# Designing a minibinder against a hemerythrin-like domain

A methionine, with its flexible, sulfur-containing side chain, sits at the heart of our site on a hemerythrin-like domain-containing protein from Rhodospirillales. Around it lie mostly helical residues: some hydrophobic, some polar and some charged.

Target sequence: MTGTIIWRDDMSVGNSDLDHQHRRLIDTANMVRGLSGDEDAEIIQAALDEVVEYILHHLDFEEDLLAKNSYKGLIEHKKKHEFFRECVQTIYANKSIATSKMLSDTMDRLIDHIMNDDKEYICCL

Starting binder, 67 residues: SKEELQEKALQALINAPEFTEEQADELEELAEEYGASEEAIEVIEELKENYDENPAKLLRKFIKAIQ

Co-folded model of the target and the binder:
């Protein structure tokens, strides 16, 4: 059983811009986890449009910042981001069949990435 | 149905790190039942052989083939 994700100080990566974006992603995850699964397709598609645009923006922003800080793990981190880009682009290309479960699973996986993989670059920021 | 196949394939892509041989078998069954193209069947056969090696790219290829 999944509950609402509440921001904790140990989720911080030590950078205010990234923390702000991660908090917004957590808020988005909580919103989509609240969808019941019987919403109209138009509601799901509108949520998808907003989610996809912000995810792609965040991934670009994070990679640029890590590159500017010469993070040694950037190549491997980008490989993890490639998966998310492929997912959201493919869901978007097939938005007529997108479901609330697809959105919530995507956001849950992204939050797991933030909690685990993003902590690896804290020392570089 | 085509929609059932599309939904399962897309959901599998989202969960690709946990993709299993059983899921590959289910996709093949649905693809055969739907009457998917030879191209799509060839992709699912490759996916079954390589289900534990970067399945996301093959799943995306499969999704395109059944559109």
């Amino acid at each position: 059983m999944t509950g609402t994700i509440i921001w904790r100080d140990d989720m911080s990566v030590g950078n205010s811009d990234l923390d702000h974006q991660h908090r917004r992603l957590i808020d988005t995850a909580n919103m989509v986890r609240g969808l019941s699964g019987d919403e109209d397709a138009e509601i799901i598609q509108a949520a998808l449009d907003e989610v996809v645009e912000y995810i792609l923006h965040h991934l670009d922003f994070e990679e640029d910042l890590l590159a500017k800080n010469s993070y040694k793990g950037l190549i491997e981190h980008k490989k993890k981001h490639e998966f998310f880009r492929e997912c959201v682009q493919t869901i978007y290309a097939n938005k007529s069949i997108a479901t609330s479960k697809m959105l919530s699973d995507t956001m849950d996986r992204l939050i797991d990435h933030i909690m685990n993989d993003d902590k690896e670059y804290i020392c570089c920021l | 149905s085509k929609e059932e196949l599309q939904e399962k394939a897309l959901q599998a892509l989202i969960n690709a790190p946990e993709f299993t041989e059983e899921q590959a078998d289910e996709l093949e069954e649905l693809a055969e039942e739907y009457g998917a193209s030879e191209e799509a069947i060839e992709v699912i056969e490759e996916l079954k052989e390589n289900y534990d090696e970067n399945p996301a790219k093959l799943l995306r290829k499969f999704i395109k083939a059944i559109q």

Every structure and binding outcome here is a prediction, and none is measured. Mutations are always in the binder, and residues numbered 83 or higher belong to the target. Each mutant is built on, and compared with, the working design, meaning the best one so far.

At the start, the binder's helix 1 lays Leu10, Leu13 and Ile14 against a target patch that includes Cys87, Thr90, Ile91 and Met102. The following loop reaches target Phe83 and Arg109, while helix 4 meets Phe83, Glu86 and Thr90.

## 1. Changes in three helices

With Gln11Met/Glu32Lys/Ile44Val, computed binding goes up. Gln11, in helix 1, lies against target Lys101 and Met102 and hydrogen-bonds to Asp105. Methionine gives up that bond but keeps the packing, and it plausibly suits a neighboring methionine and lysine's hydrocarbon stem.

Binder Asn15 now bonds to Asp105, Gln6 reaches Ile97 and Leu10 reaches Asn94, while Ile14 leaves Thr106. Positions 32 and 44 make no lasting target contact, though the gain cannot be assigned to any single mutation. This becomes the working design.

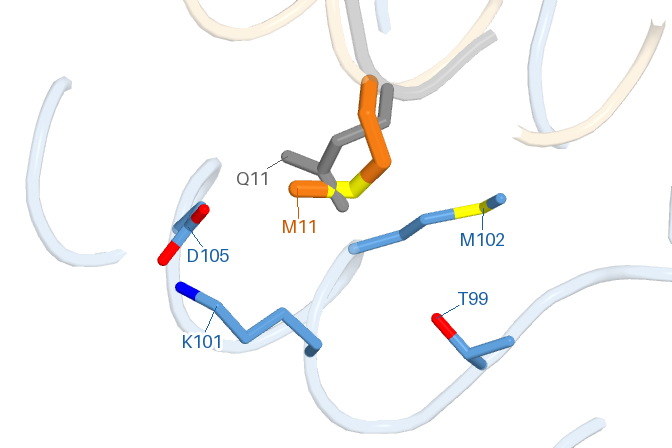
Gln11Met near target Lys101, Met102 and Asp105, with the old side chain gray, the new one orange and target residues blue. Here and below, any dashes link polar atoms that lie close in one sampled model; the text counts only contacts that most of the models share.

## 2. An amide at position 14

Ile14Gln sends computed binding sharply down. Ile14, in helix 1, packs against target Ile91, Met102 and Asp105, and its backbone hydrogen-bonds to Arg109. With glutamine, no reliable binding arrangement emerges. A polar amide is probably a poor partner for the hydrophobic Ile91 and Met102.

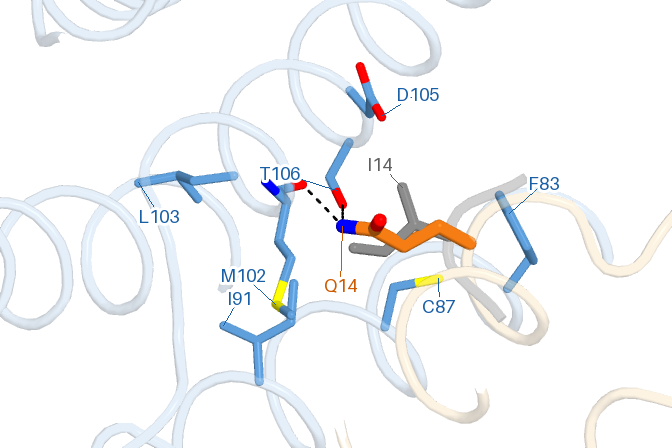
Ile14Gln among target Cys87, Ile91, Met102, Asp105 and Thr106.

## 3. An acid at position 14

Computed binding also falls steeply for Ile14Asp, and the complex cannot be modelled with confidence. Aspartate would replace isoleucine's hydrophobic contact with a charge that is costly to bury, close to the target's own negative Asp105. We keep Ile14.

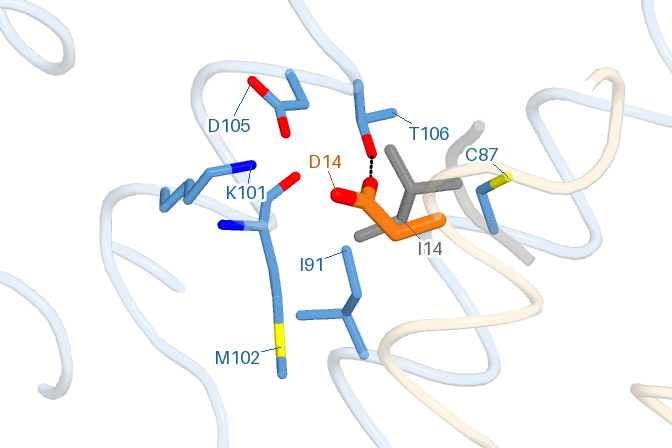
Ile14Asp beside target Ile91, Met102 and Asp105.

## 4. Position 60 in helix 4

Arg60Val raises computed binding. Arg60 packs against target Glu86 and forms a salt bridge with it, whereas valine keeps only the packing. Binder Pro17 gains contact with Phe83, and Asn15 loses its bond to Asp105 and its packing against Arg109.

The contacts do not fully explain the gain. Exposed salt bridges often contribute little, and a compact side chain may let the binder settle more closely. Val60 joins the working design.

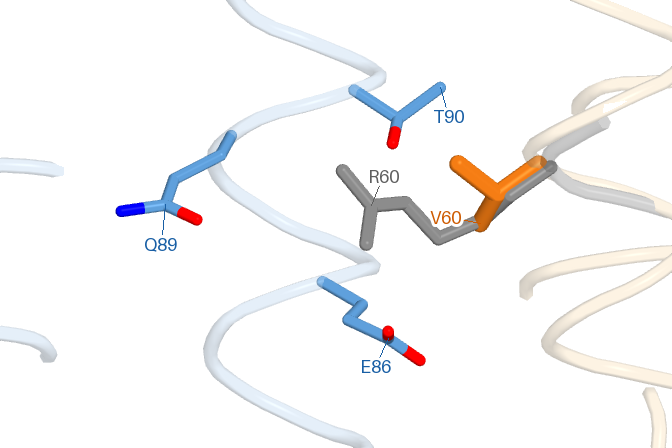
Arg60Val facing target Glu86, Gln89 and Thr90.

## 5. The C-terminal residue

Gln67Ala leaves computed binding essentially level. The terminal glutamine hydrogen-bonds to target Asn94, while alanine makes no persistent contact. That bond appears to be worth little, perhaps because water can replace it at a mobile chain end. The working design keeps Gln67.

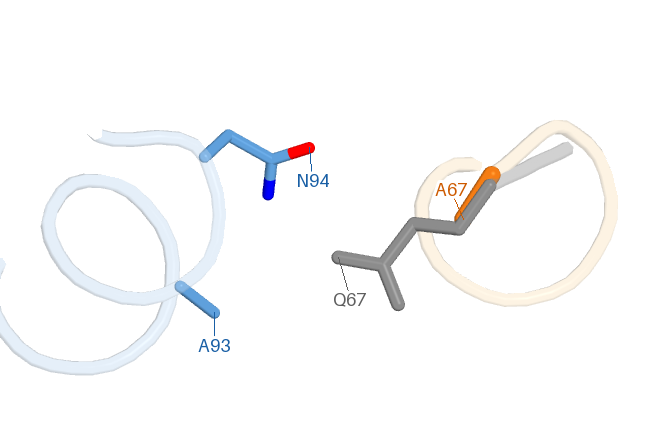
Gln67Ala near target Ala93 and Asn94.

## 6. Helix 1 and the chain end

For Glu7Leu/Met11Tyr/Asn15Tyr/Gln67Phe, computed binding drops a long way. In the working design, Glu7 and Met11 lie against target Met102, Asn15 hydrogen-bonds to Arg109, and Gln67 bonds to Asn94. The mutant has no dependable placement. Its aromatic rings may crowd the interface, but we cannot single out a culprit.

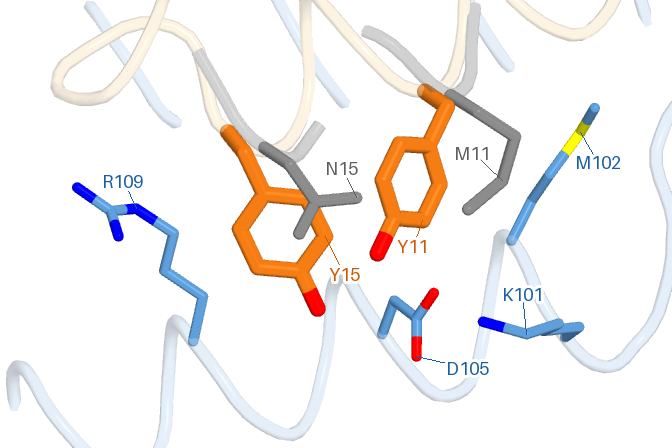
Met11Tyr and Asn15Tyr near target Lys101, Met102, Asp105 and Arg109.

## 7. Helix 1, its loop and helix 4

Leu13Val/Glu18Gln/Ala56Phe/Val60Tyr takes computed binding far down, leaving the binder's position uncertain. Valine shortens the side chain that meets target Cys87 and Thr90, and glutamine removes the charge that pairs with Arg109. Meanwhile, large rings replace the small helix 4 residues facing Phe83 and Glu86. Any of these could contribute.

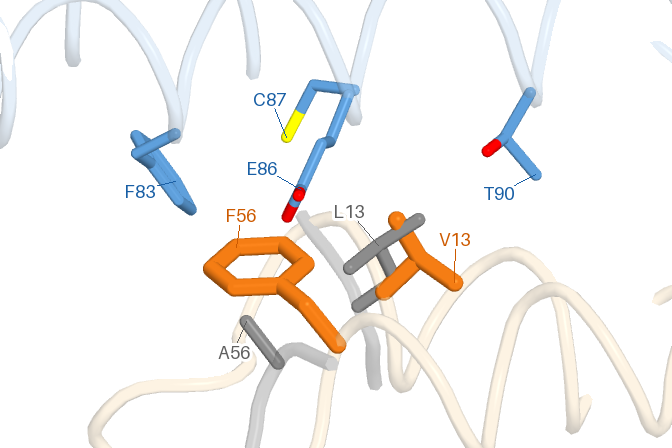
Leu13Val and Ala56Phe opposite target Phe83, Glu86, Cys87 and Thr90.

## 8. Glycine at position 14

A large fall in computed binding follows Ile14Gly, with no trustworthy complex predicted. Glycine could still offer a backbone bond to target Arg109, but it has no side chain for Ile91 and Met102, and it tends to destabilize helices. Together with the glutamine and aspartate results, this suggests that the position needs hydrophobic bulk.

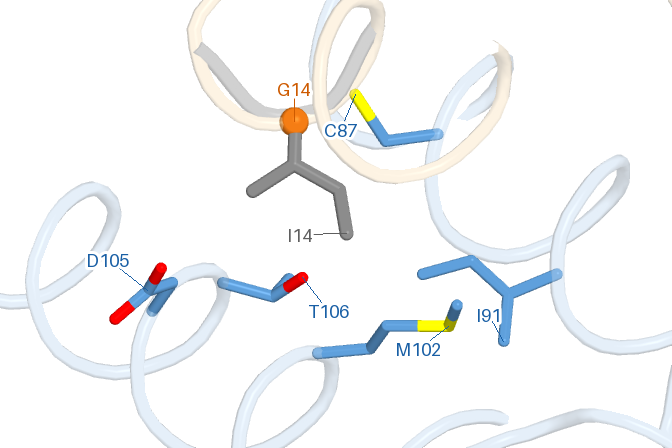
Ile14Gly, laid onto the earlier design's pose, near target Ile91, Met102 and Asp105.

## 9. Along helix 1

Gln6Thr/Glu7Asp/Leu10Ile/Ile14Phe lowers computed binding greatly, and no convincing arrangement is found. Gln6 and Glu7 normally touch target Ile97 and Met102, while Leu10 nestles among Thr90, Ile91, Asn94, Ile97 and Met102. Positions 10 and 14 stay hydrophobic here but change shape. Fit may therefore matter too, although the shorter residues at 6 and 7 could share the blame.

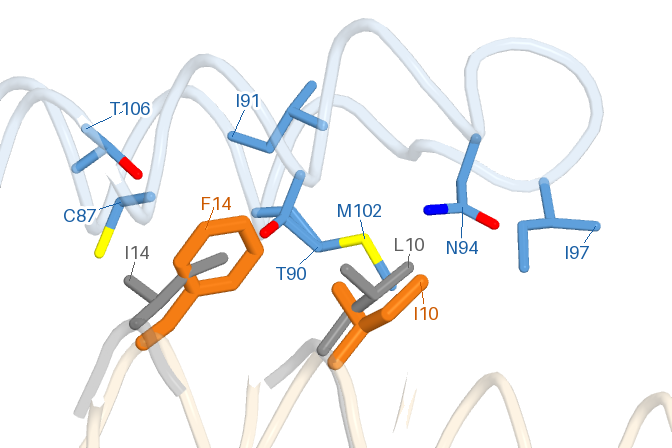
Ile14Phe and Leu10Ile against target Thr90, Ile91, Ile97 and Met102.

## 10. Position 63 in helix 4

Computed binding goes down with Ile63Glu. Glutamate still lies against target Thr90, as isoleucine does, but binder Leu10 loses touch with Asn94 and Ile97. A charge beside the hydrophobic contact area may disturb the seating of helix 1, so a mutation can keep its own contact yet cost others. Ile63 stays.

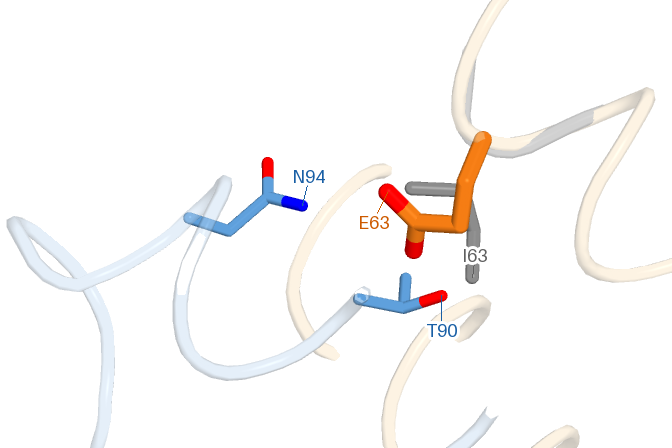
Ile63Glu next to target Thr90 and Asn94.

## 11. Around the target's phenylalanine and at the chain end

Under Leu13Phe/Ala16Gln/Ala56Thr/Gln67Ala, computed binding plunges and the model finds no reliable placement. Leu13 normally meets target Cys87 and Thr90, Ala56 rests on Phe83, and Ala16 only grazes that ring. All three grow, so crowding is a reasonable guess. Gln67Ala, which gives up the bond to Asn94, is neutral alone and a less likely cause.

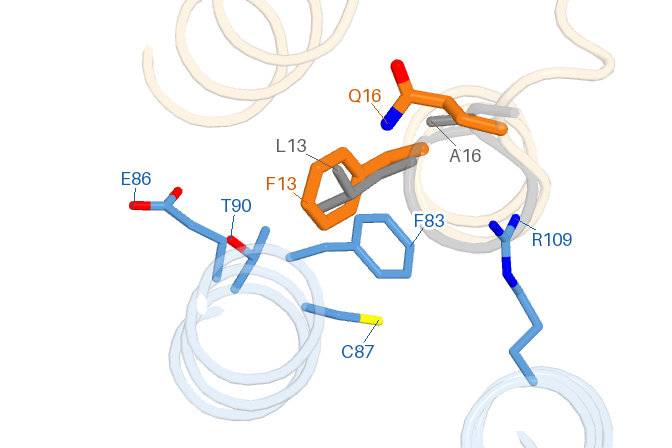
Leu13Phe and Ala16Gln near target Phe83, Cys87, Thr90 and Arg109.

## 12. The loop acid and outlying positions

Lys2Met/Glu18Asp/Glu21Leu/Glu38Lys moves computed binding up. Only position 18, in the loop after helix 1, contacts the target steadily, and the shorter aspartate preserves its salt bridge with Arg109. Binder Glu3 also gains contact with Ile97. The benefit could come from the shorter bridging side chain or from indirect effects of the other mutations. All four enter the working design.

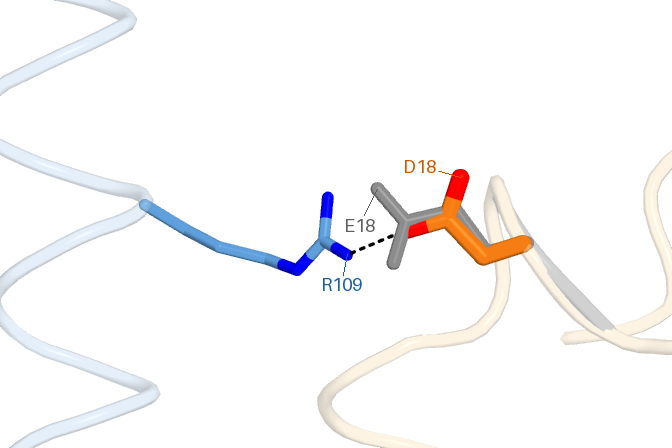
Glu18Asp beside target Arg109.

## 13. The loop before helix 4

With Glu53Lys, computed binding holds about steady. Neither side chain stays in contact with the target, which probably explains why reversing the charge matters so little. The working design retains Glu53.

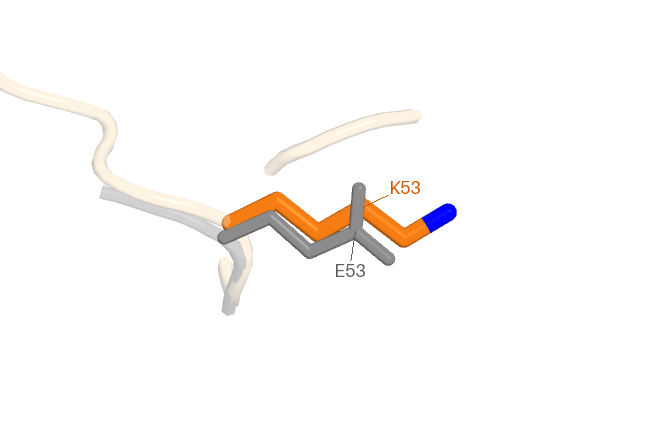
Glu53Lys, with no target residue close enough to be drawn.

## 14. Helix 1 and the loop proline

Glu3Lys/Leu10Thr/Pro17Ala brings computed binding down. Lys3 still touches target Ile97, but Thr10 keeps only Met102 from leucine's broad set of partners. Ala17 loses proline's packing against Phe83 and Arg109.

Arg109 also loses its bond to the Ile14 backbone and its salt bridge with Asp18, although binder Asn15 regains a bond to Asp105. Proline's rigid ring may help position this loop, but that effect cannot be separated from the loss of leucine. The mutant is set aside.

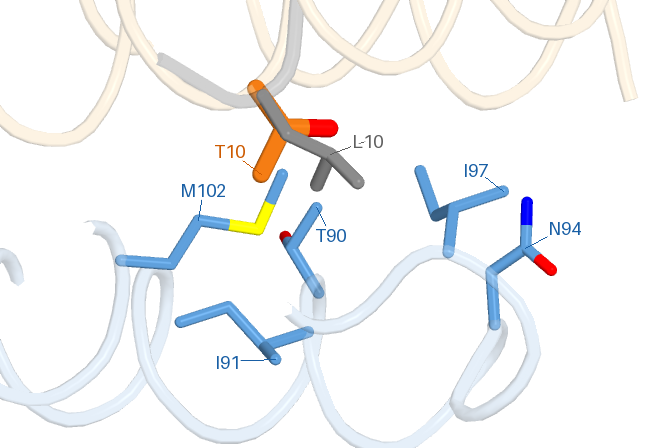
Leu10Thr among target Thr90, Ile91, Asn94, Ile97 and Met102.

## 15. Position 13 and both ends

Computed binding is much lower for Glu3Val/Leu13Asn/Gln67Phe, whose placement is unresolved. Glu3 ordinarily touches target Ile97, and Gln67 now only brushes Ala93 and Asn94. Putting polar asparagine where leucine covers Cys87 and Thr90 is a likely cause, though it is not tested alone.

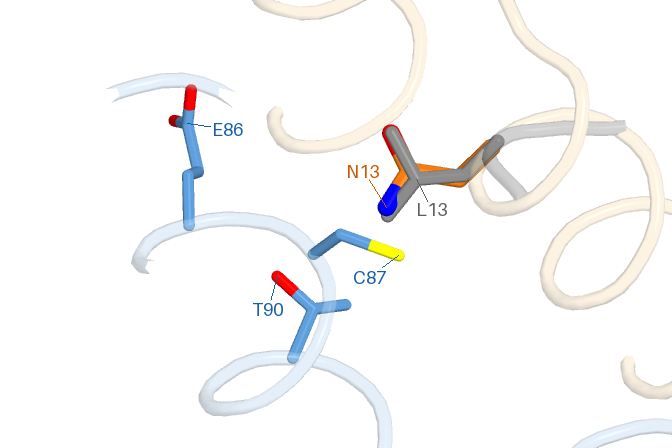
Leu13Asn facing target Glu86, Cys87 and Thr90.

## 16. The contact face of helix 1 and its loop

Leu10Tyr/Met11Tyr/Ile14Leu/Pro17Gln drives computed binding far down. Tyr10 leaves target Asn94 and Ile97, reaches Cys87 and hydrogen-bonds to Thr106, while Tyr11 leaves Lys101 and bonds to Asp105. Leu14 keeps the backbone bond to Arg109 but shifts from Ile91 and Met102 toward Thr106 and Arg109.

Gln17 loses Phe83 and scarcely reaches Arg109. Binder Asn15 and Asp18 both release that arginine, and Glu7 leaves Met102. The new hydrogen bonds apparently cannot make up for the disrupted fit, and the working design stands.

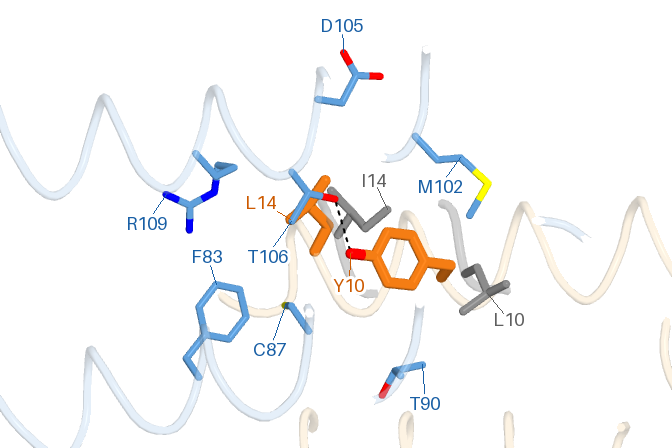
Leu10Tyr and Ile14Leu near target Cys87, Met102, Asp105, Thr106 and Arg109.

## 17. Positions 7, 10, 16 and 17

Glu7Phe/Leu10Asn/Ala16Ser/Pro17Glu produces a steep decline in computed binding, with no credible complex. Phenylalanine adds bulk by target Met102, and asparagine puts an amide into leucine's largely hydrophobic seat. Serine and glutamate make the loop by Phe83 more polar. The result fits a need for Leu10 and Pro17 without isolating either.

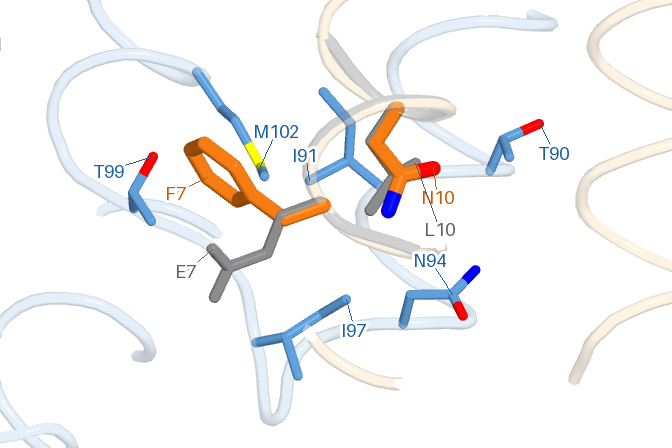
Leu10Asn and Glu7Phe, laid onto the earlier design's pose, near target Ile91, Ile97 and Met102.

## 18. Positions 13, 15, 18 and 67

With Leu13Ile/Asn15His/Asp18Arg/Gln67Ile, computed binding goes far down and the binder has no well-defined position. Asp18Arg turns attraction to target Arg109 into likely repulsion, while histidine replaces the asparagine that bonds to the same residue. Isoleucines alter the shape facing Cys87 and Thr90 and the loosely attached chain end. Charge reversal is a plausible explanation, but the other mutations may contribute.

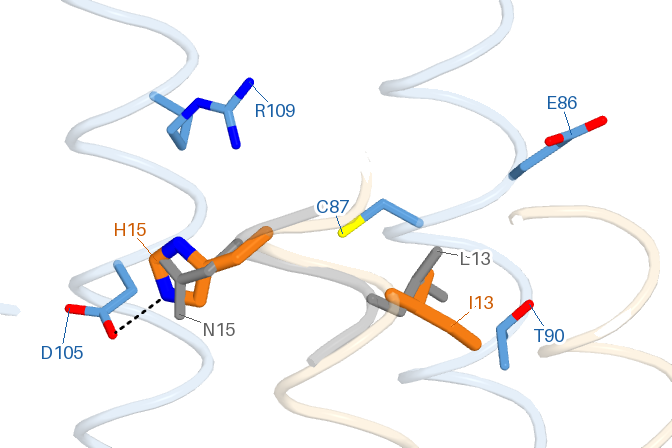
Leu13Ile and Asn15His near target Cys87, Thr90, Asp105 and Arg109.

## The resulting design

The best design is mutant 12, which also carries the mutations of mutants 1 and 4. Its computed binding is far above that of the starting binder, and its interface is predicted with confidence.

Final sequence: SMEELQEKALMALINAPDFTLEQADELEELAKEYGASKEAIEVVEELKENYDENPAKLLVKFIKAIQ

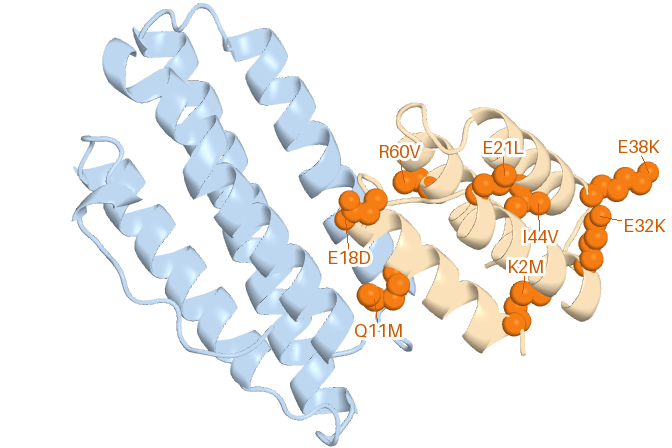
The whole final complex, with the target pale blue, the binder pale orange and side chains that differ from the start as orange spheres.

## What this target wants

The predictions favor a hydrophobic face on the binder's helix 1. The clearest case is Ile14 against target Ile91 and Met102, where an amide, an acid or glycine each sharply lowers computed binding. Leu10 fills the area between Thr90, Ile97 and Met102, Leu13 covers Cys87 and Thr90, and Met11 lies along Lys101 and Met102. Evidence for these three comes from combined mutations and is less direct.

At target Arg109, the favored models keep a short hydrogen-bonding residue at binder position 15, proline at 17 and an acid at 18. On helix 4, they favor small Ala56 by Phe83, valine over arginine at 60, and hydrophobic Ile63 by Thr90. Binder Lys57 supplies a salt bridge to Glu86 in the final model, while positions 53 and 67 tolerate the single changes tried.

The predictions argue against polar or missing side chains in the hydrophobic center and an acid at 63. More tentatively, they also disfavor crowding the interface with aromatic rings or placing a positive charge opposite Arg109.